Engineer: What chemical problem does this site pose for a binder?

Analyst: It is a mostly helical surface where greasy and aromatic side chains lie among amides and charges, so a binder has to cover the nonpolar parts without stranding polar groups away from water. The target is an endoplasmic reticulum transmembrane protein from Lithospermum erythrorhizon, or possibly one domain of it. All structures and binding outcomes here are predictions, with no measurements behind them.

Engineer: The target sequence is: MCRHLIQIANNGFELARRADYLGEENKDLKAQAPSEKATSLEEELVKVKGELAESQQINVLLNTEKKKLTEDYLGLCKKHEEVSSQRDKLKEESSGFDI

The starting design, a 79-residue minibinder, is: SKKEVAEIAKMVKNGEDPSEAYQRMASLIYSGEESLENYKILKALLIKLKKQLKKFPGMQAQIDLLISAADQEIKIAAN

Co-folded model of the target and the binder:
């Protein structure tokens, strides 16, 4: 899960970087005049923004699931500590019978 | 780790490659193995990186998602 989440985040950042740079280039071209290159960049920008939105949705979903799994894990650790403490208490009480 | 966080801090301060700084911070934050103090430092570094990218709303949004993940780790580590 952590490795997949890291990959999604890193891919998302690179998609965002590409969208930002394409957005700046598209703005500069549109300020000049309509062209086939400007239309092609517009199409690519729409595609990259779509991919970025999907990546962001997956990132949010996975981070939410990671949060739930972490909370469950910490709950189990707390229960394990309680059981270990009870066992240690019982061992201490048992050693008191040697008197 | 404390050494790794210090290296990232230097990278952000020097204005080095934002993708590299982001990747290193994402690895630390999503791995969930840092101290409370390190998560606070990483959050502060993400805020600095975001300011360096004023003209780039897409990268800013990605940094905001990672800040949110850092806040979750801070909350967990504080308990």
């Amino acid at each position: 899960m952590c490795r997949h989440l890291i990959q999604i985040a890193n891919n998302g950042f690179e998609l965002a970087r590409r969208a930002d740079y394409l957005g700046e280039e598209n703005k500069d071209l549109k300020a000049q005049a309509p062209s086939e290159k400007a239309t092609s960049l517009e199409e690519e920008l729409v595609k990259v923004k779509g991919e970025l939105a999907e990546s962001q949705q997956i990132n949010v979903l996975l981070n939410t699931e990671k949060k739930k799994l972490t909370e469950d894990y910490l709950g189990l650790c707390k229960k394990h500590e309680e059981v270990s403490s009870q066992r240690d208490k019982l061992k201490e009480e048992s050693s008191g019978f040697d008197i | 780790s404390k050494k790794e966080v210090a290296e990232i801090a230097k990278m952000v301060k020097n204005g080095e490659d934002p993708s590299e700084a982001y990747q290193r911070m994402a690895s630390l934050i999503y791995s969930g193995e840092e101290s409370l103090e390190n998560y606070k430092i990483l959050k502060a570094l993400l805020i600095k990186l975001k300011k360096q990218l004023k003209k780039f709303p897409g990268m800013q949004a990605q940094i905001d998602l990672l800040i949110s993940a850092a806040d979750q780790e801070i909350k967990i580590a504080a308990n």

How do they meet?

Analyst: The binder uses helix 2, helix 4 and the loop leading into helix 4. Its S19, Y22, M59, Q62 and I63 gather around target F13, while its Q72, E73 and I76 reach target N63, K66 and T70. This is the initial working design, and each variant is built from and compared with whichever design currently holds that role.

Engineer: What happens with D17A and Q72M together?

Analyst: Predicted binding is reduced. Binder D17, in a loop, only grazes target R17, and alanine makes no lasting contact. On helix 4, Q72 hydrogen-bonds to target N63, whereas methionine lies against N63, K66, K67 and T70. Other contacts shift too, with binder L65 leaving target Q56, so neither swap can be blamed alone.

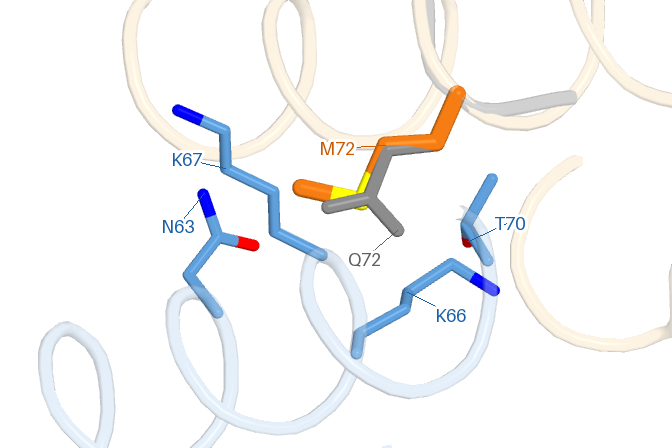
Q72M beside target N63, K66, K67 and T70, with the old binder overlaid on the new pose, the old side chain gray, the new one orange and target residues blue. Each close-up shows one of several predicted models, with close polar atoms joined by dashes; the discussion ignores those that don't recur across predictions.

Engineer: And S19T, on helix 2?

Analyst: It is predicted to be tolerated. Threonine keeps serine's contact with target F13 but gives up its hydrogen bonds to E14 and R17, which suggests those bonds add little. With no gain, the working design keeps serine.

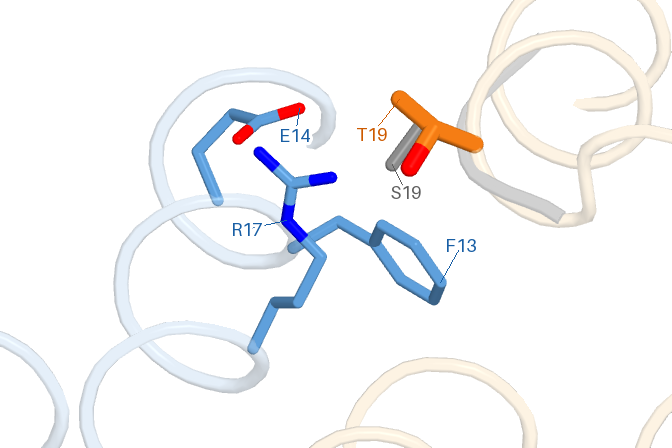
S19T with target F13, E14 and R17.

Engineer: What about F56H, in the loop before helix 4?

Analyst: That swap is predicted to be damaging. Phenylalanine rests against target D20 and Y21, while histidine reaches only D20. The smaller, more polar ring probably sacrifices useful aromatic packing against the tyrosine.

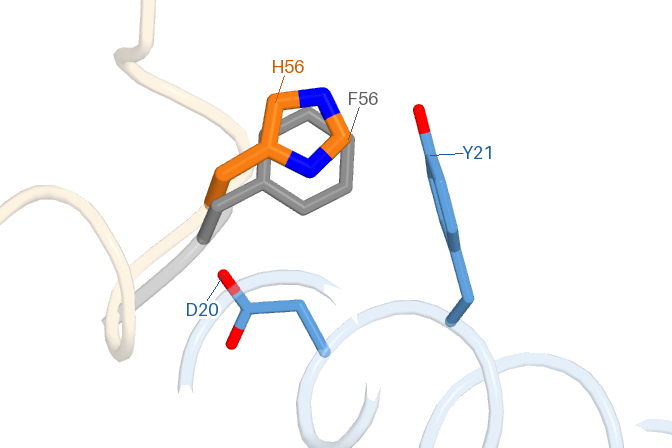
F56H beside target D20 and Y21.

Engineer: How does A69L fare on helix 4?

Analyst: It reduces predicted binding. Alanine hardly reaches target N63, and leucine presses against both N63 and K66, but binder L65 loses its contact with target Q56. The extra bulk may disturb how the helix sits.

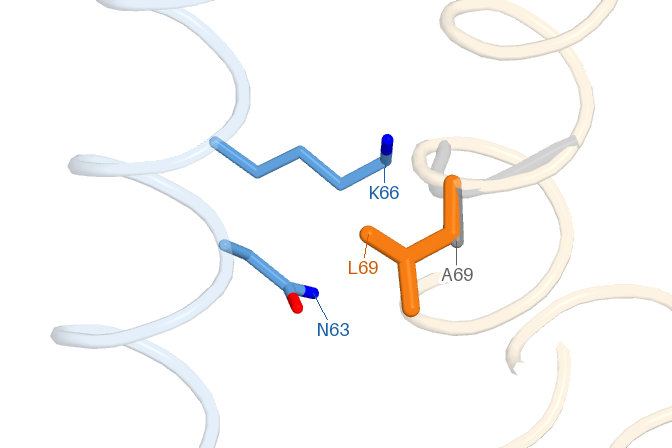
A69L with target N63 and K66, the old binder overlaid on the new pose.

Engineer: What comes of pairing M59Q with E73D?

Analyst: These helix 4 swaps are predicted to be damaging together. Glutamine retains methionine's contacts with target F13, A16, R17 and D20, and adds hydrogen bonds to R17 and D20. Aspartate preserves the salt bridge to target K66. Burying a polar amide may cost more than the new bonds repay, though the shorter acid or shifts elsewhere could also matter.

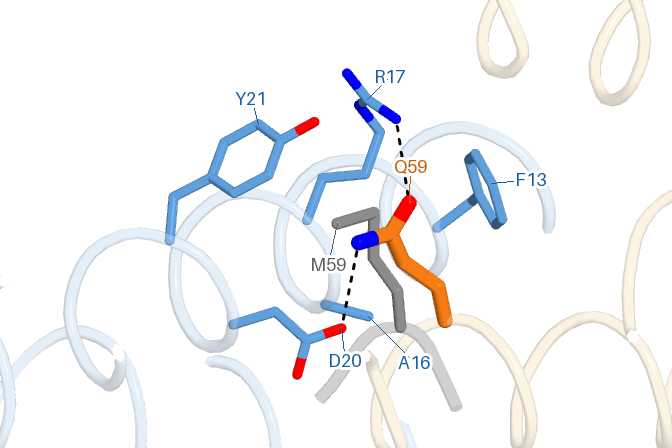
M59Q among target F13, A16, R17, D20 and Y21.

Engineer: And Q62H, on the same helix?

Analyst: Predicted binding is reduced. Glutamine touches target G12, F13 and L52 and hydrogen-bonds to Q56. Histidine bonds instead to target N59 and the G12 backbone, gaining A16 but leaving L52. Binder Y30 also loses its bond to target N59. A rigid ring may fit this spot between target helices less comfortably than a flexible amide.

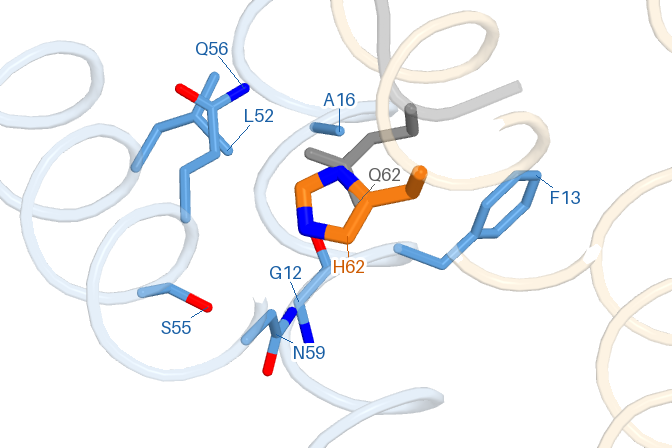
Q62H with target G12, F13, A16, L52, Q56 and N59.

Engineer: What does A26Y do on helix 2?

Analyst: It is predicted to be severely damaging. Alanine just brushes target I6 and N10. Tyrosine lies against I6, A9 and N10 and hydrogen-bonds to N59, but binder Y22 loses target A9, and binder Y30 loses target L5 and I6. The large ring seems to make its contacts at its neighbours' expense.

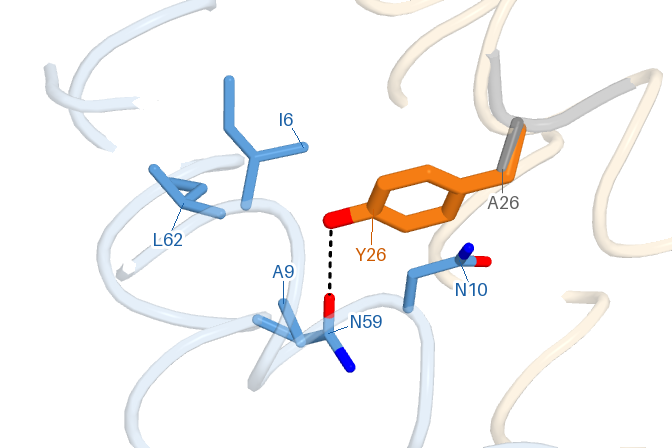
A26Y near target I6, A9, N10 and N59, the old binder overlaid on the new pose.

Engineer: How about L65A, on helix 4?

Analyst: Predicted binding is sharply reduced. Leucine sits against target Q56, but the alanine variant has no reliably modelled binding arrangement, so its contacts cannot be described. A reasonable inference is that bulk here helps seat the helix, even against a polar residue, since glutamine offers a hydrocarbon stem.

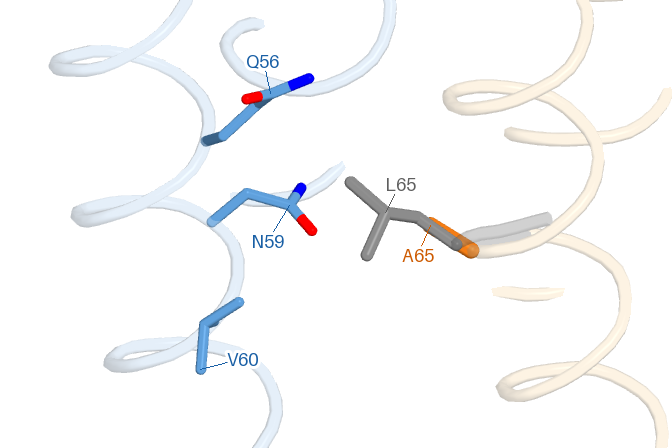
L65A with target Q56, N59 and V60.

Engineer: What about G58S, near the start of helix 4?

Analyst: This swap is predicted to be advantageous. Glycine offers only a backbone hydrogen bond to target D20. Serine keeps it, adds a side-chain bond to D20 and touches target A16. A small hydroxyl suits a carboxylate, and here it apparently fits without displacing anything. G58S enters the working design.

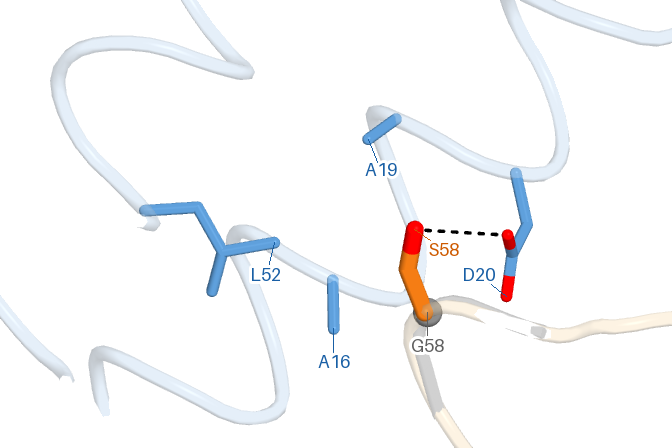
G58S beside target A16, A19, D20 and L52.

Engineer: From there, what do P57A and M59A do?

Analyst: They greatly reduce predicted binding. At the start of helix 4, binder P57 only skims target D20, while M59 covers target F13, A16 and R17 and bonds to D20 through its backbone. The variant yields no trustworthy pose. Lost methionine packing is a plausible cause, but proline may also shape the turn into the helix.

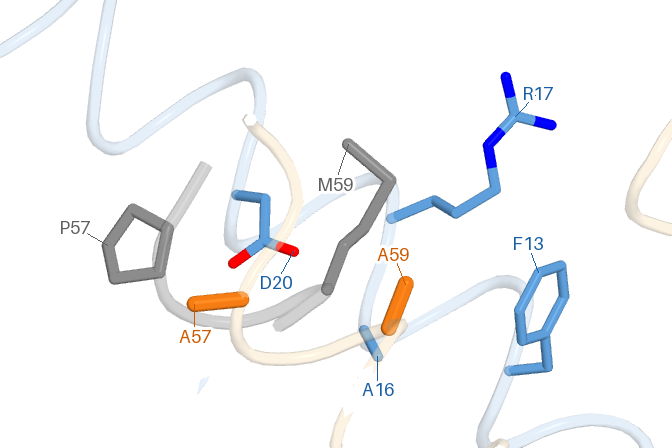
M59A and P57A with target F13, A16, R17 and D20.

Engineer: And L53F with Q72T?

Analyst: The combination is predicted to be very damaging. On helix 3, phenylalanine settles against target F13, which leucine scarcely reaches. On helix 4, threonine keeps the contact that glutamine now makes with target K67 but loses the hydrogen bond to N63. These modest changes do not explain so large a drop.

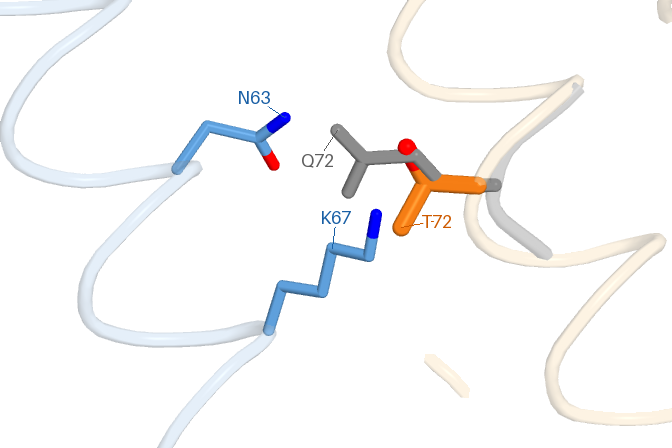
Q72T beside target N63 and K67.

Engineer: How does Q23M fare on helix 2?

Analyst: Predicted binding is essentially unchanged. Either side chain leans on target N10, so that contact seems not to need the binder's amide. Binder S19 loses its bond to target E14 at no evident cost. The working design keeps glutamine.

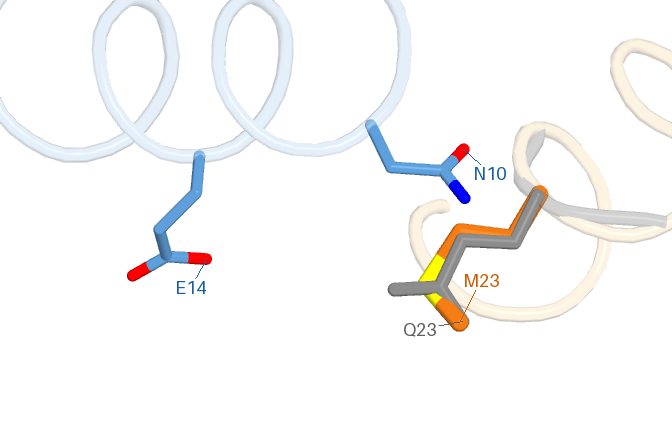
Q23M with target N10 and E14.

Engineer: What does S19T do now that G58S is present?

Analyst: It is again predicted to be tolerated. The contact with target F13 survives and the hydrogen bond to E14 goes, supporting the idea that this bond is dispensable. The swap is not carried forward.

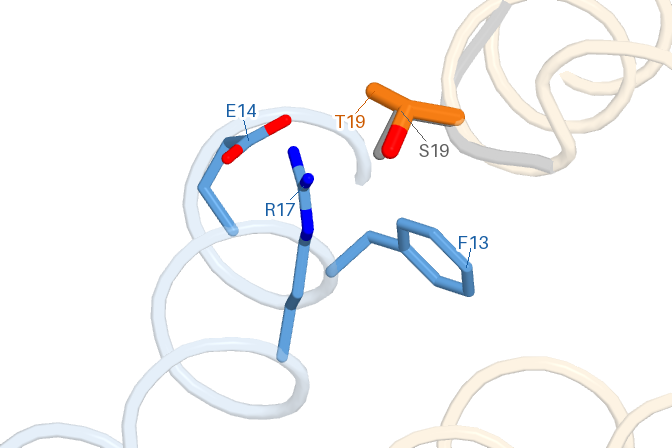
S19T near target F13, E14 and R17.

Engineer: What about S19H with L65H?

Analyst: Predicted binding is strongly reduced. Binder H19 touches target F13 and R17 without serine's bond to E14, and binder H65 meets target Q56 as leucine does. The contacts say little about why. Histidine may be too polar at binder position 65 or too large at 19, and this variant cannot separate the two.

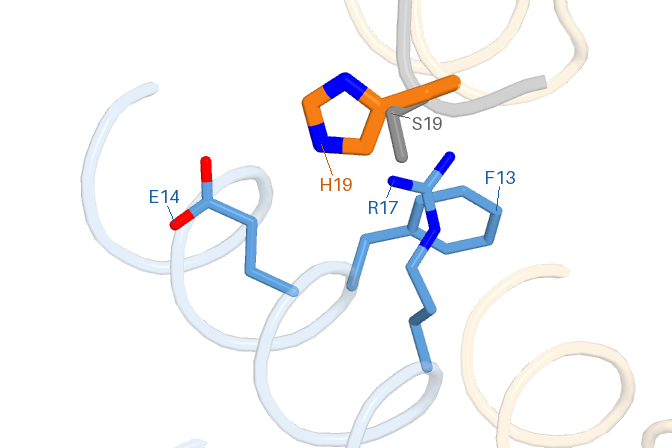
S19H with target F13, E14 and R17.

Engineer: And L65I with S68D?

Analyst: Together they improve predicted binding. On helix 4, isoleucine extends leucine's contact with target Q56 to N59 and V60, while neither serine nor aspartate at 68 holds a target contact. Binder Y30 gains a hydrogen bond to target N63 and binder Q62 gains one to N59, although Q62 leaves target L52 and binder Q72 loses its bond to N63. The branched isoleucine may fit more snugly, but an indirect contribution from aspartate remains possible. Both swaps join the working design.

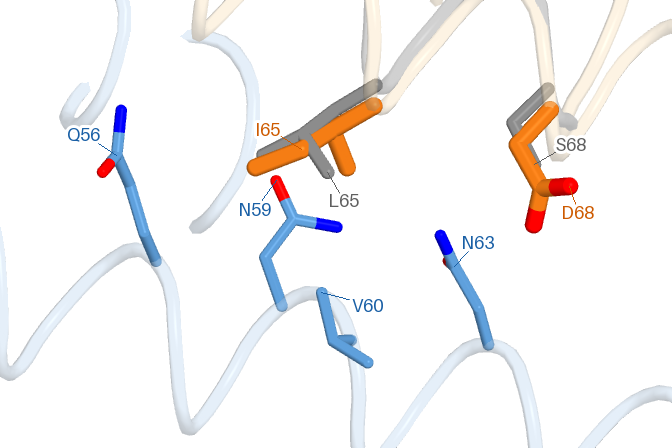
L65I and S68D with target Q56, N59, V60 and N63.

Engineer: What happens with Y22D and F56Y?

Analyst: That pair is predicted to be highly damaging. Binder Y22, on helix 2, covers target A9 and F13, and loop residue F56 lies against target D20 and Y21. The variant cannot be placed on the target with confidence. Trading an aromatic ring for a charge beside a nonpolar patch is the likelier cause, though the added hydroxyl at 56 is not ruled out.

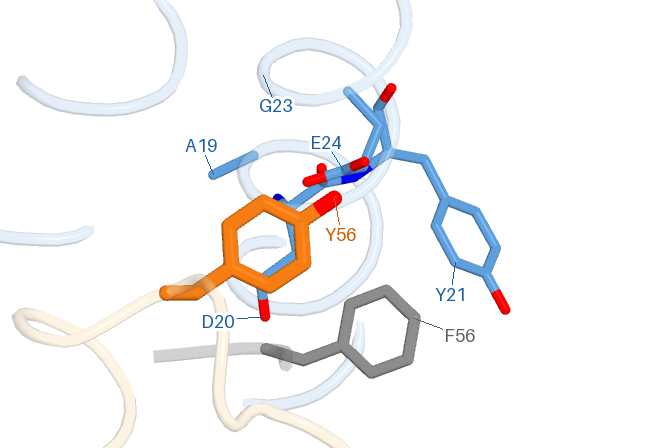
F56Y near target A19, D20, Y21, G23 and E24, the variant overlaid on the earlier design's pose.

Engineer: Which design comes out best overall?

Analyst: The one carrying G58S, L65I and S68D. Its predicted binding is greatly improved over the start, and its interface is modelled with confidence.

Its sequence is: SKKEVAEIAKMVKNGEDPSEAYQRMASLIYSGEESLENYKILKALLIKLKKQLKKFPSMQAQIDILIDAADQEIKIAAN

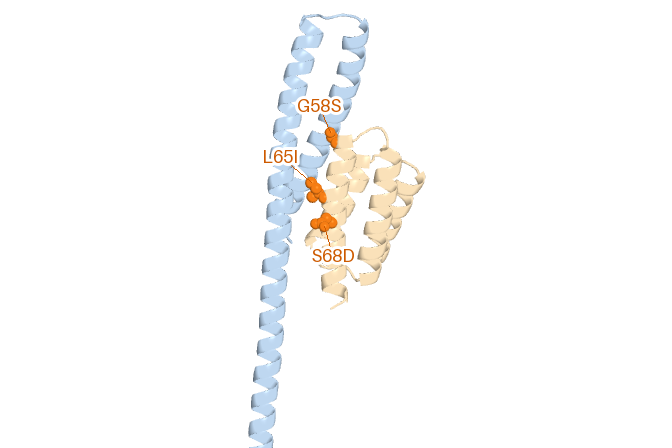
The whole final complex, with the target pale blue, the binder pale orange and side chains that differ from the start as orange spheres.

Engineer: So what does this target want from a binder?

Analyst: The predictions favor nonpolar cover around target F13, supplied by binder Y22, M59 and I63, with a flexible glutamine at 62 bonding to target Q56 and N59. Near target D20 and Y21, they favor a small hydrogen-bond donor at binder position 58 and phenylalanine at 56. Binder position 65 appears to need a sizeable aliphatic side chain facing target Q56, N59 and V60. Binder Y30 bridges target L5, I6 and A9 to N59 and N63, while binder E73 pairs with target K66 and binder I76 rests on T70.

Threonine at binder position 19 and methionine at 23 are predicted to be tolerated. The predictions argue against the bulky replacements tried at 26 and 69, histidine at 56 or 62, and alanine at 65. They also caution against replacing binder Y22, M59 or Q72, though only from paired swaps. Throughout, a new contact has to be weighed against the packing it displaces.